# Mutating a minibinder against a bacterial DUF1330 protein

The target was a bacterial DUF1330 domain-containing protein: MPKAYWVGAHMTVKDPEKLNAYAKLAAQASAKHGGVVLARGGVGAGKVLSLEGFDQSRVAVTEFPSMKHAIDCFNSEEYQASMKILDGGVERDVFIVEGLE

The starting design was a 93-residue minibinder: SNLLKIFYKYLKKVMSEAQAKFIIKVLASEEEGEDAEIDEDIAIDVLDQNGLTNEYREIIRKGQENGDDIREVLKQVLARLIKDYKSGKGPNQ

A model of the two together, with the target as the first chain:
């Protein structure tokens, strides 16, 4: 089964306390479903360089063992609870892309 | 502390209340690193979103090069911000 990559991009931090609380719970949900964080950070911390297109401020990439694992994580009670905590604390795009392998 | 109240007053001149409260929470924190309750990289992202990494670039860059504690970097930025505001040279003045 190909891996899957959960990507958060175009992130604007509106309420950093909510984002911080969300991130801890989302990491727990992610780990339960086999997620491994590959990259996380922003331009201000020197971890993102925008070359073309929209400038990014903060980006996160999490690898899952399969598309099904990533979807199951998203639909899980644990992850959905974290979304209620986030409660508009960021503006962002979130998507899952299937890997080649 | 009285210093944190002063910092909060000036942070609100350049960022939202929610963002300023988070920066104050980071400054009041006694823990460091990734196992802290607070992700300190978010604090740098908040500064960047409000144009402060450009304005105080030398302070932030030097702190990152030296591996300084985020709280020390934030204090240096805030001390400079306050000095600039008191002299009429603050951001957006």
């Amino acid at each position: 089964m190909p891996k899957a990559y959960w990507v958060g991009a175009h992130m604007t931090v509106k309420d950093p306390e909510k984002l911080n609380a969300y991130a801890k719970l989302a990491a727990q949900a992610s780990a339960k479903h086999g997620g491994v964080v590959l990259a996380r950070g922003g331009v201000g911390a020197g971890k993102v360089l925008s070359l073309e297109g929209f400038d990014q401020s903060r980006v996160a990439v999490t690898e899952f063992p399969s598309m099904k694992h990533a979807i199951d994580c998203f639909n899980s009670e644990e992850y959905q609870a974290s979304m209620k905590i986030l409660d508009g604390g960021v503006e962002r795009d979130v998507f899952i892309v299937e890997g080649l392998e | 502390s009285n210093l944190l109240k002063i910092f909060y007053k000036y942070l609100k001149k350049v960022m939202s209340e929610a963002q300023a409260k988070f920066i104050i929470k980071v400054l009041a924190s006694e823990e460091e690193g990734e196992d802290a309750e607070i992700d300190e990289d978010i604090a740098i992202d908040v500064l960047d979103q409000n144009g402060l990494t450009n304005e105080y670039r030398e302070i932030i860059r030097k702190g990152q090069e030296n591996g300084d504690d985020i709280r020390e970097v934030l204090k240096q930025v805030l001390a400079r911000l306050i000095k600039d505001y008191k002299s009429g040279k603050g951001p957006n003045q």

The site on the target combined a strand and loop (T12 to D15), the helix that follows (P16 to A27), a glycine-rich stretch (R40 to K47) and the strand residues S57 and R58. In the starting design, the binder's second helix lay against target D15, P16 and E17, while its third helix reached from target N20 and V13 across to G44 and R58. All structures and binding effects here were computed rather than measured, with each mutant judged by a model's score for the interface.

1. F22→M + K25→A made the modelled interface deteriorate sharply from the starting design. In the binder's second helix, F22 had rested against target P16 and E17, and K25 had formed a salt bridge with E17. Methionine kept only the proline contact, and alanine made no lasting contact at all. Letting go of E17 was a likely cost, though the loss could not be divided between the mutations.

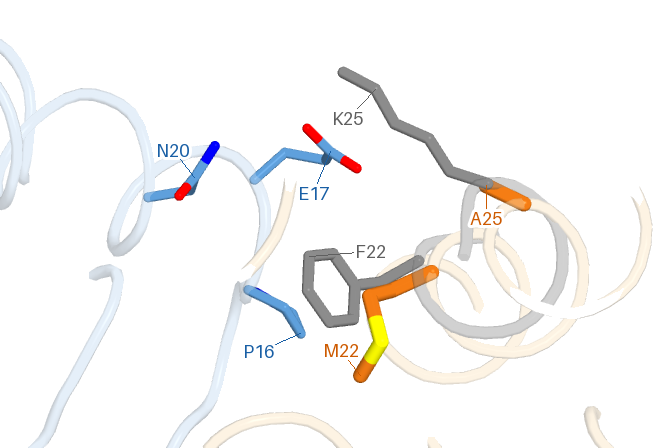
F22→M + K25→A near target P16, E17 and N20, with old side chains gray, new ones orange and target residues blue. Dashes in these pictures mark polar contacts in a single prediction; the discussion ignores those that don't recur across predictions.

2. The F7→L mutant was inferior to the starting design by the score. Neither side chain at this position in the binder's first helix steadily touched the target. Elsewhere, binder A18 lost target D15, while binder V46 and I60 gained contacts. These shifts offered no clear explanation, although the larger ring may have supported the binder's own fold.

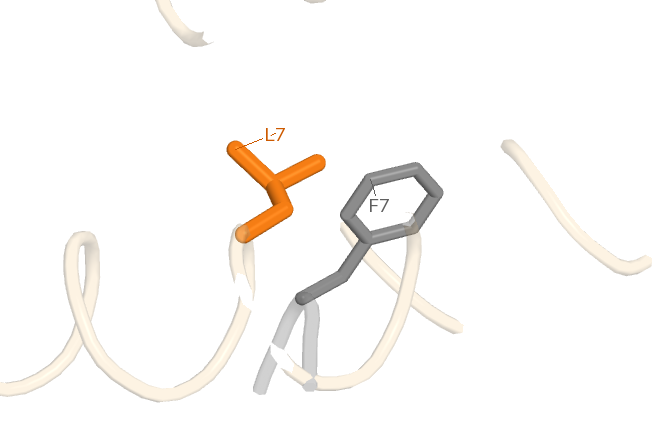
F7→L, with no target residue near enough to be drawn.

3. With I44→R + Q49→F, both in the binder's third helix, the modelled interface deteriorated greatly. I44 had lain against target G44 and A45, and Q49 had hydrogen-bonded to the backbone of target V13. A phenylalanine side chain cannot make that bond, and arginine brings charge to a small nonpolar contact. Either could have mattered, but the mutant could not be placed reliably on the target.

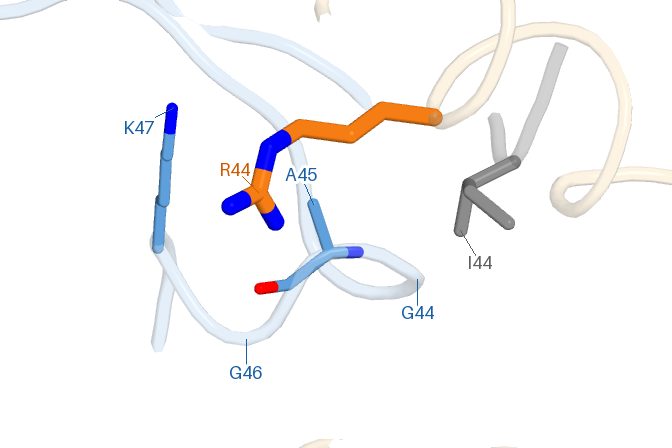
I44→R, overlaid on the earlier design's pose, beside target G44, A45, G46 and K47.

4. E37→D + I42→L left the score essentially unchanged, so the starting design remained the running best. In the third helix, binder position 37 traded a backbone hydrogen bond with target N20 for contact with K24. Leucine at 42 kept target P16 and L19, gave up N20 and reached V13 and R58. A similar hydrophobic side chain apparently served about as well there.

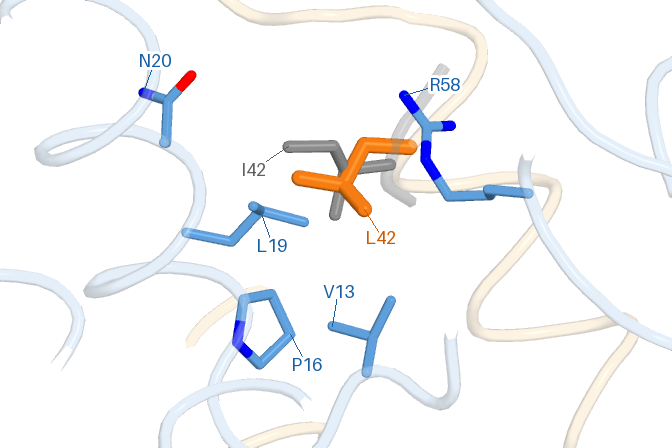
I42→L among target V13, P16, L19, N20 and R58.

5. A18→K + Y56→E improved the modelled interface, and both mutations entered the running best. In the binder's second helix, A18 had simply touched target D15, whereas lysine formed a salt bridge with it. Position 56, in the fourth helix, had no stable target contact before or after, but its neighbour R57 gained target V43 and G44. Binder D41 lost its salt bridge with target K47. The new charge pair was a plausible source of the gain, though neither mutation was tested alone.

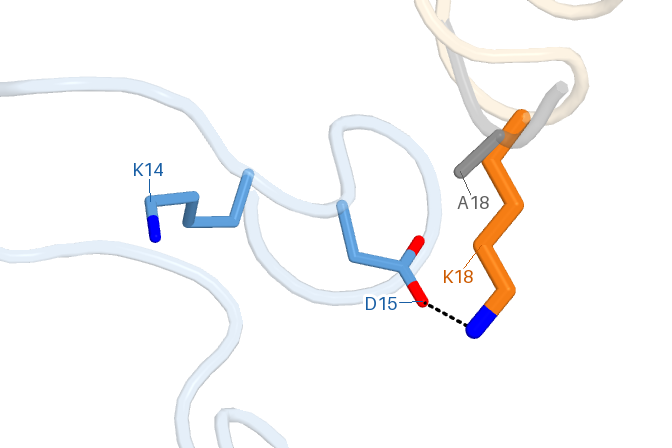
A18→K beside target K14 and D15.

6. V46→S was far inferior to the new running best by the score. From the binder's third helix, valine had nestled against target V13 and P16, while serine only grazed P16. Binder D45 also stopped packing against target R58, although D41 regained its salt bridge with target K47. A small polar group was probably a poor cover for this hydrophobic patch.

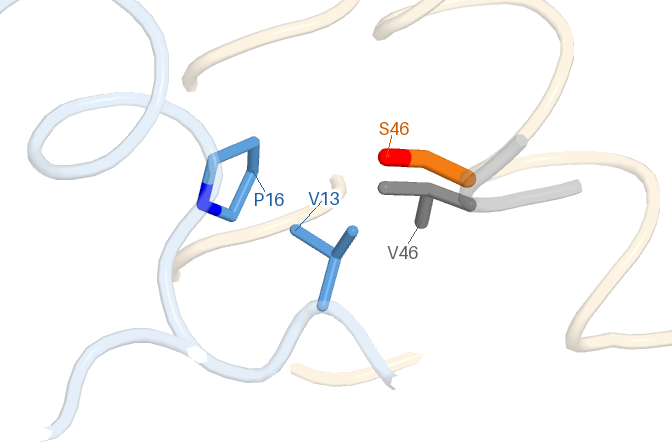
V46→S beside target V13 and P16.

7. After R57→V, the modelled interface held roughly level, and the mutation was not kept. Arginine in the binder's fourth helix had touched target V43 and G44, and valine retained only G44. Binder D39 also lost its salt bridge with target R58. Neither lost contact appeared essential.

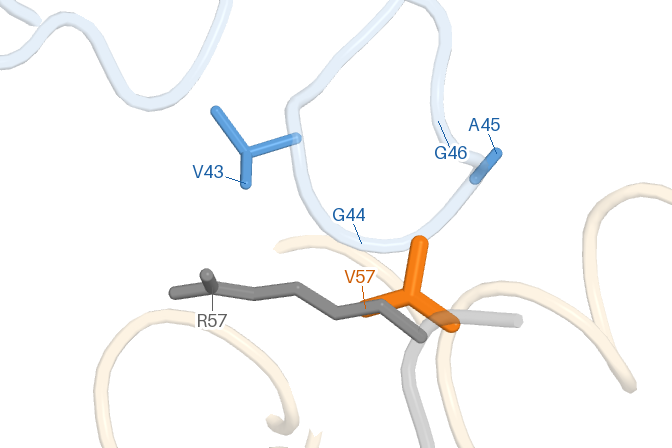
R57→V near target V43, G44, A45 and G46.

8. F22→N + Q49→S caused a steep deterioration in the modelled interface. Binder F22 had covered target P16, E17 and N20, and Q49 had bonded to the backbone of target V13. The smaller polar replacements may have lacked the surface and reach for those roles, but no dependable binding arrangement emerged to show their contacts.

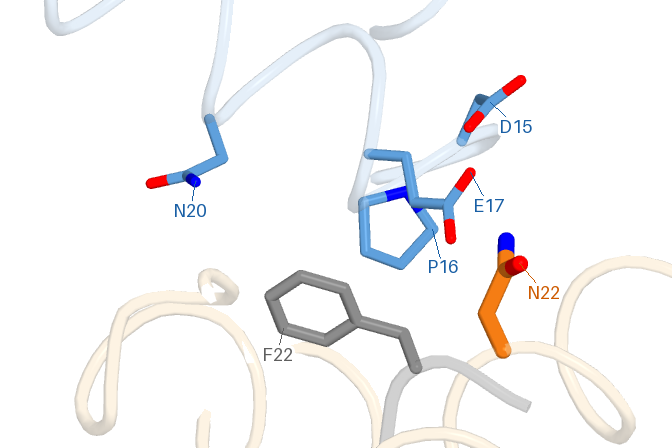
F22→N with target D15, P16, E17 and N20.

9. By the score, K25→R + I60→R was greatly inferior. Binder K25 had paired with target E17, and I60, in the fourth helix, had leaned on target A45. The first mutation preserved charge, while the second put a long, charged side chain at a nonpolar contact. That made I60→R the likelier culprit on chemical grounds, but it was not isolated and the mutant's placement was uncertain.

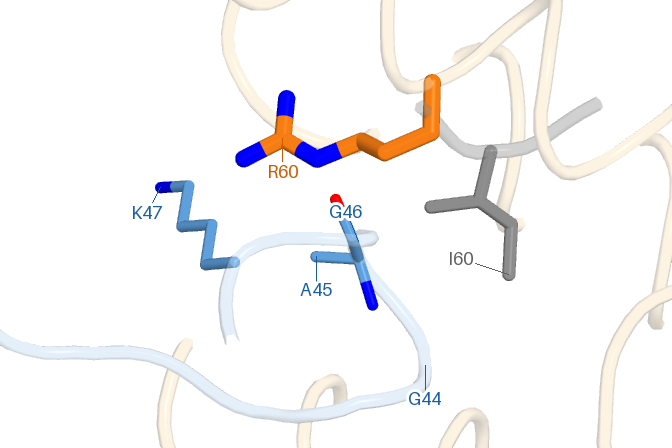
I60→R, overlaid on the earlier design's pose, beside target G44, A45, G46 and K47.

10. Q49→Y on its own made the modelled interface deteriorate severely. The binder's glutamine had both touched target V13 and hydrogen-bonded to its backbone. With tyrosine, the model found no convincing way to seat the binder. A rigid ring probably could not fit where the slender amide had, which may also have applied to phenylalanine in mutant 3.

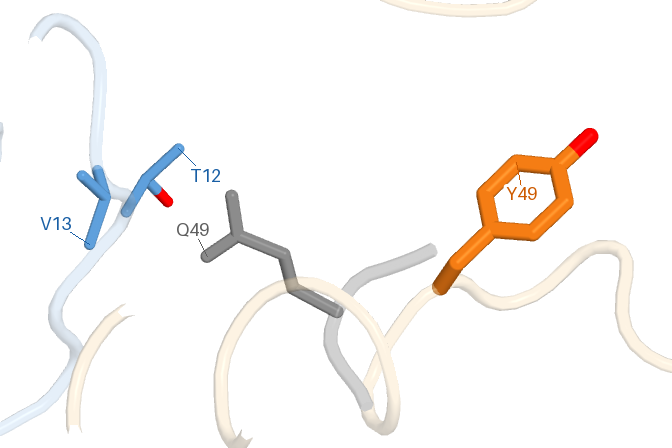
Q49→Y beside target T12 and V13.

11. D39→A was superior by the score and joined A18→K + Y56→E in the running best. In the binder's third helix, aspartate had made a backbone hydrogen bond with target N20 and a salt bridge with R58. Alanine merely brushed N20, and binder E37 and I44 lost their contacts with target N20 and A45, respectively. In exchange, binder D35 and I38 met target K24, and binder D41 settled against target R58. Alanine favors helices and removed a charge from a very acidic stretch, so it may have helped this segment sit better.

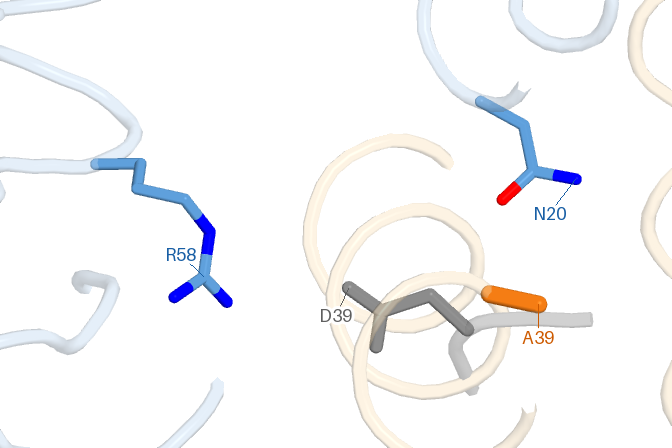
D39→A near target N20 and R58.

12. With F22→D, the modelled interface deteriorated heavily against the updated running best. The binder's aspartate still touched target P16 and E17 and even hydrogen-bonded to the E17 backbone, but it placed a negative charge close to target D15 and E17. Repulsion probably compounded the loss of the aromatic surface, and a new salt bridge from binder K18 to target E17 did not compensate.

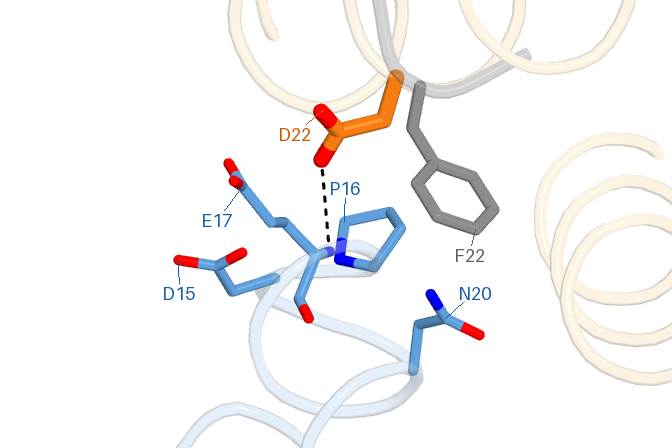
F22→D among target D15, P16, E17 and N20.

13. The Q49→K mutant came out inferior by the score. The binder's lysine left target V13 and instead bonded to the backbones of M11 and D55, formed a salt bridge with D55 and touched S57. These new interactions were apparently worth less than glutamine's fit at V13, perhaps because a charged group is costly to pull out of water.

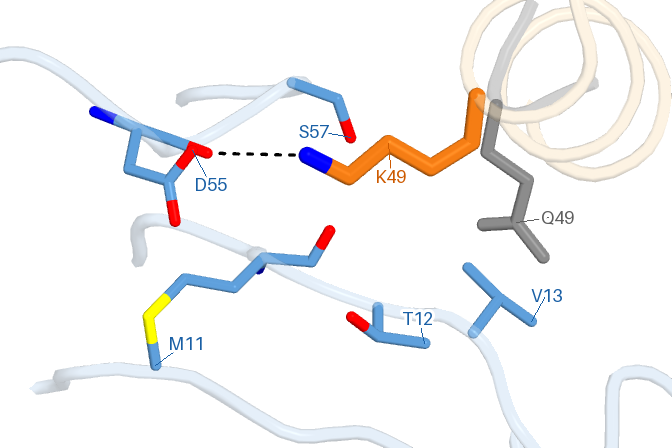
Q49→K with target M11, T12, V13, D55 and S57.

14. R57→E led the modelled interface to deteriorate. The binder's glutamate kept target G44 and lost V43, but valine had done the same without penalty. Negative charge was therefore the more likely problem, possibly through repulsion from the binder's own acidic residues. Binder D48 also lost target V43, and binder Q64 lost its hydrogen bond to target K47.

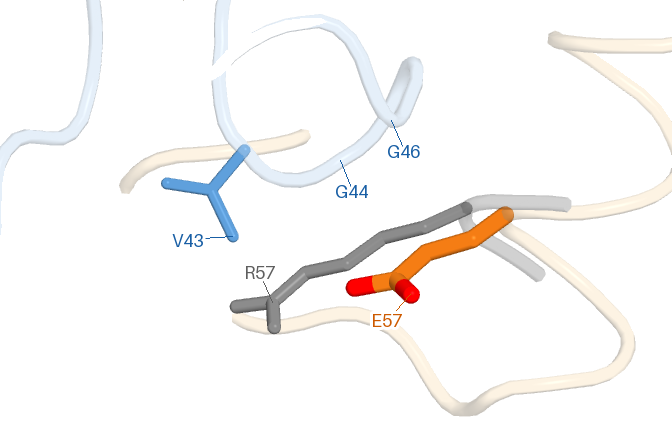
R57→E near target V43, G44 and G46.

15. Q49→M proved inferior to the running best by the score. Methionine, close to glutamine in size, preserved the binder's packing against target V13 but not the backbone hydrogen bond. With no contacts changing elsewhere, this was the cleanest suggestion that the bond itself mattered.

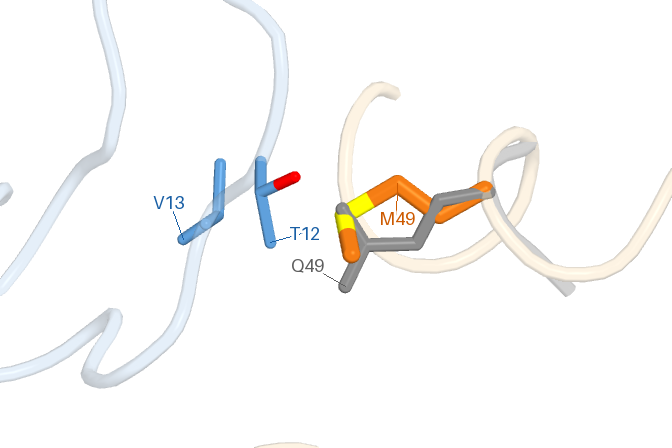
Q49→M beside target T12 and V13.

16. D41→E + Q64→L scored on a par with the running best and was not carried forward. Binder D41 had held target R58 through packing, a backbone hydrogen bond and a salt bridge. The longer glutamate kept that salt bridge and added another to target R40. In the fourth helix, binder position 64 swapped its hydrogen bond with target K47 for nonpolar contact with A45. Gains and losses may have cancelled.

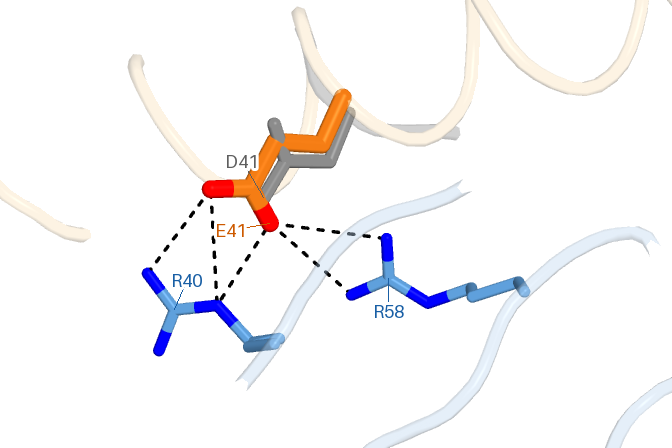
D41→E beside target R40 and R58.

17. Under V46→R + R61→E, the modelled interface deteriorated drastically. Binder V46 had covered target V13 and P16, and R61, in the fourth helix, had lain along target A45 and G46. Neither replacement held a contact, and the binder shifted, bringing its E34 and E37 into salt bridges with target R58. Arginine probably suited the hydrophobic patch poorly, as serine had, though R61→E may have contributed.

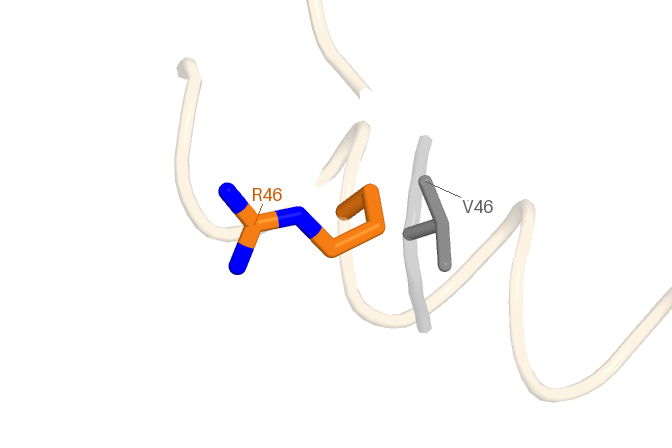
V46→R, with the old binder overlaid on the new pose and no target residue near enough to be drawn.

The best design overall carried A18→K + Y56→E + D39→A, and its confidently modelled interface was far superior to the starting one by the score: SNLLKIFYKYLKKVMSEKQAKFIIKVLASEEEGEDAEIAEDIAIDVLDQNGLTNEEREIIRKGQENGDDIREVLKQVLARLIKDYKSGKGPNQ

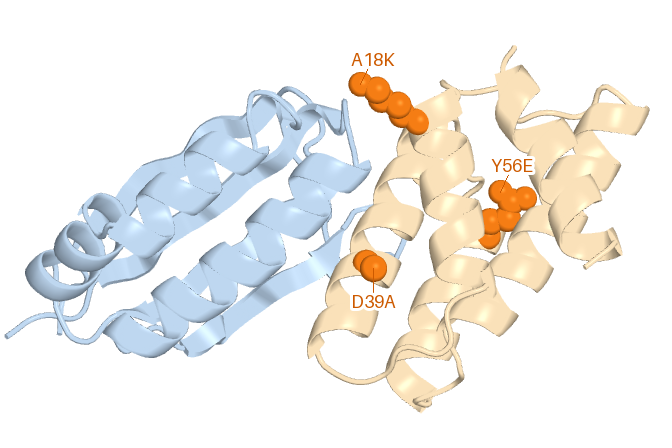
The final complex, with the target pale blue, the binder pale orange and side chains that differ from the start as orange spheres.

For this target, the predictions favored a hydrophobic centre over target V13, P16 and L19. The binder supplied it with an aromatic F22, a compact nonpolar V46, and isoleucine or apparently leucine at 42. Beside that centre, binder Q19 and Q49 hydrogen-bonded to the backbone of target V13, and no mutant that replaced Q49 matched it.

Around the edge, the predictions favored complementary charges, with binder K18 and K25 facing target D15 and E17, and binder D41 and D45 facing target R58. Binder I44 and I60 gave nonpolar cover to the target's glycine-rich loop. Not every salt bridge was worth keeping, since alanine was preferred to aspartate at binder position 39. The binder changes to avoid, by these predictions, were negative charge at 22 or 57, a polar side chain at 46 and an aromatic ring at 49. Arginine at 44, 46 or 60 also looked unfavorable, though it was only seen alongside other mutations.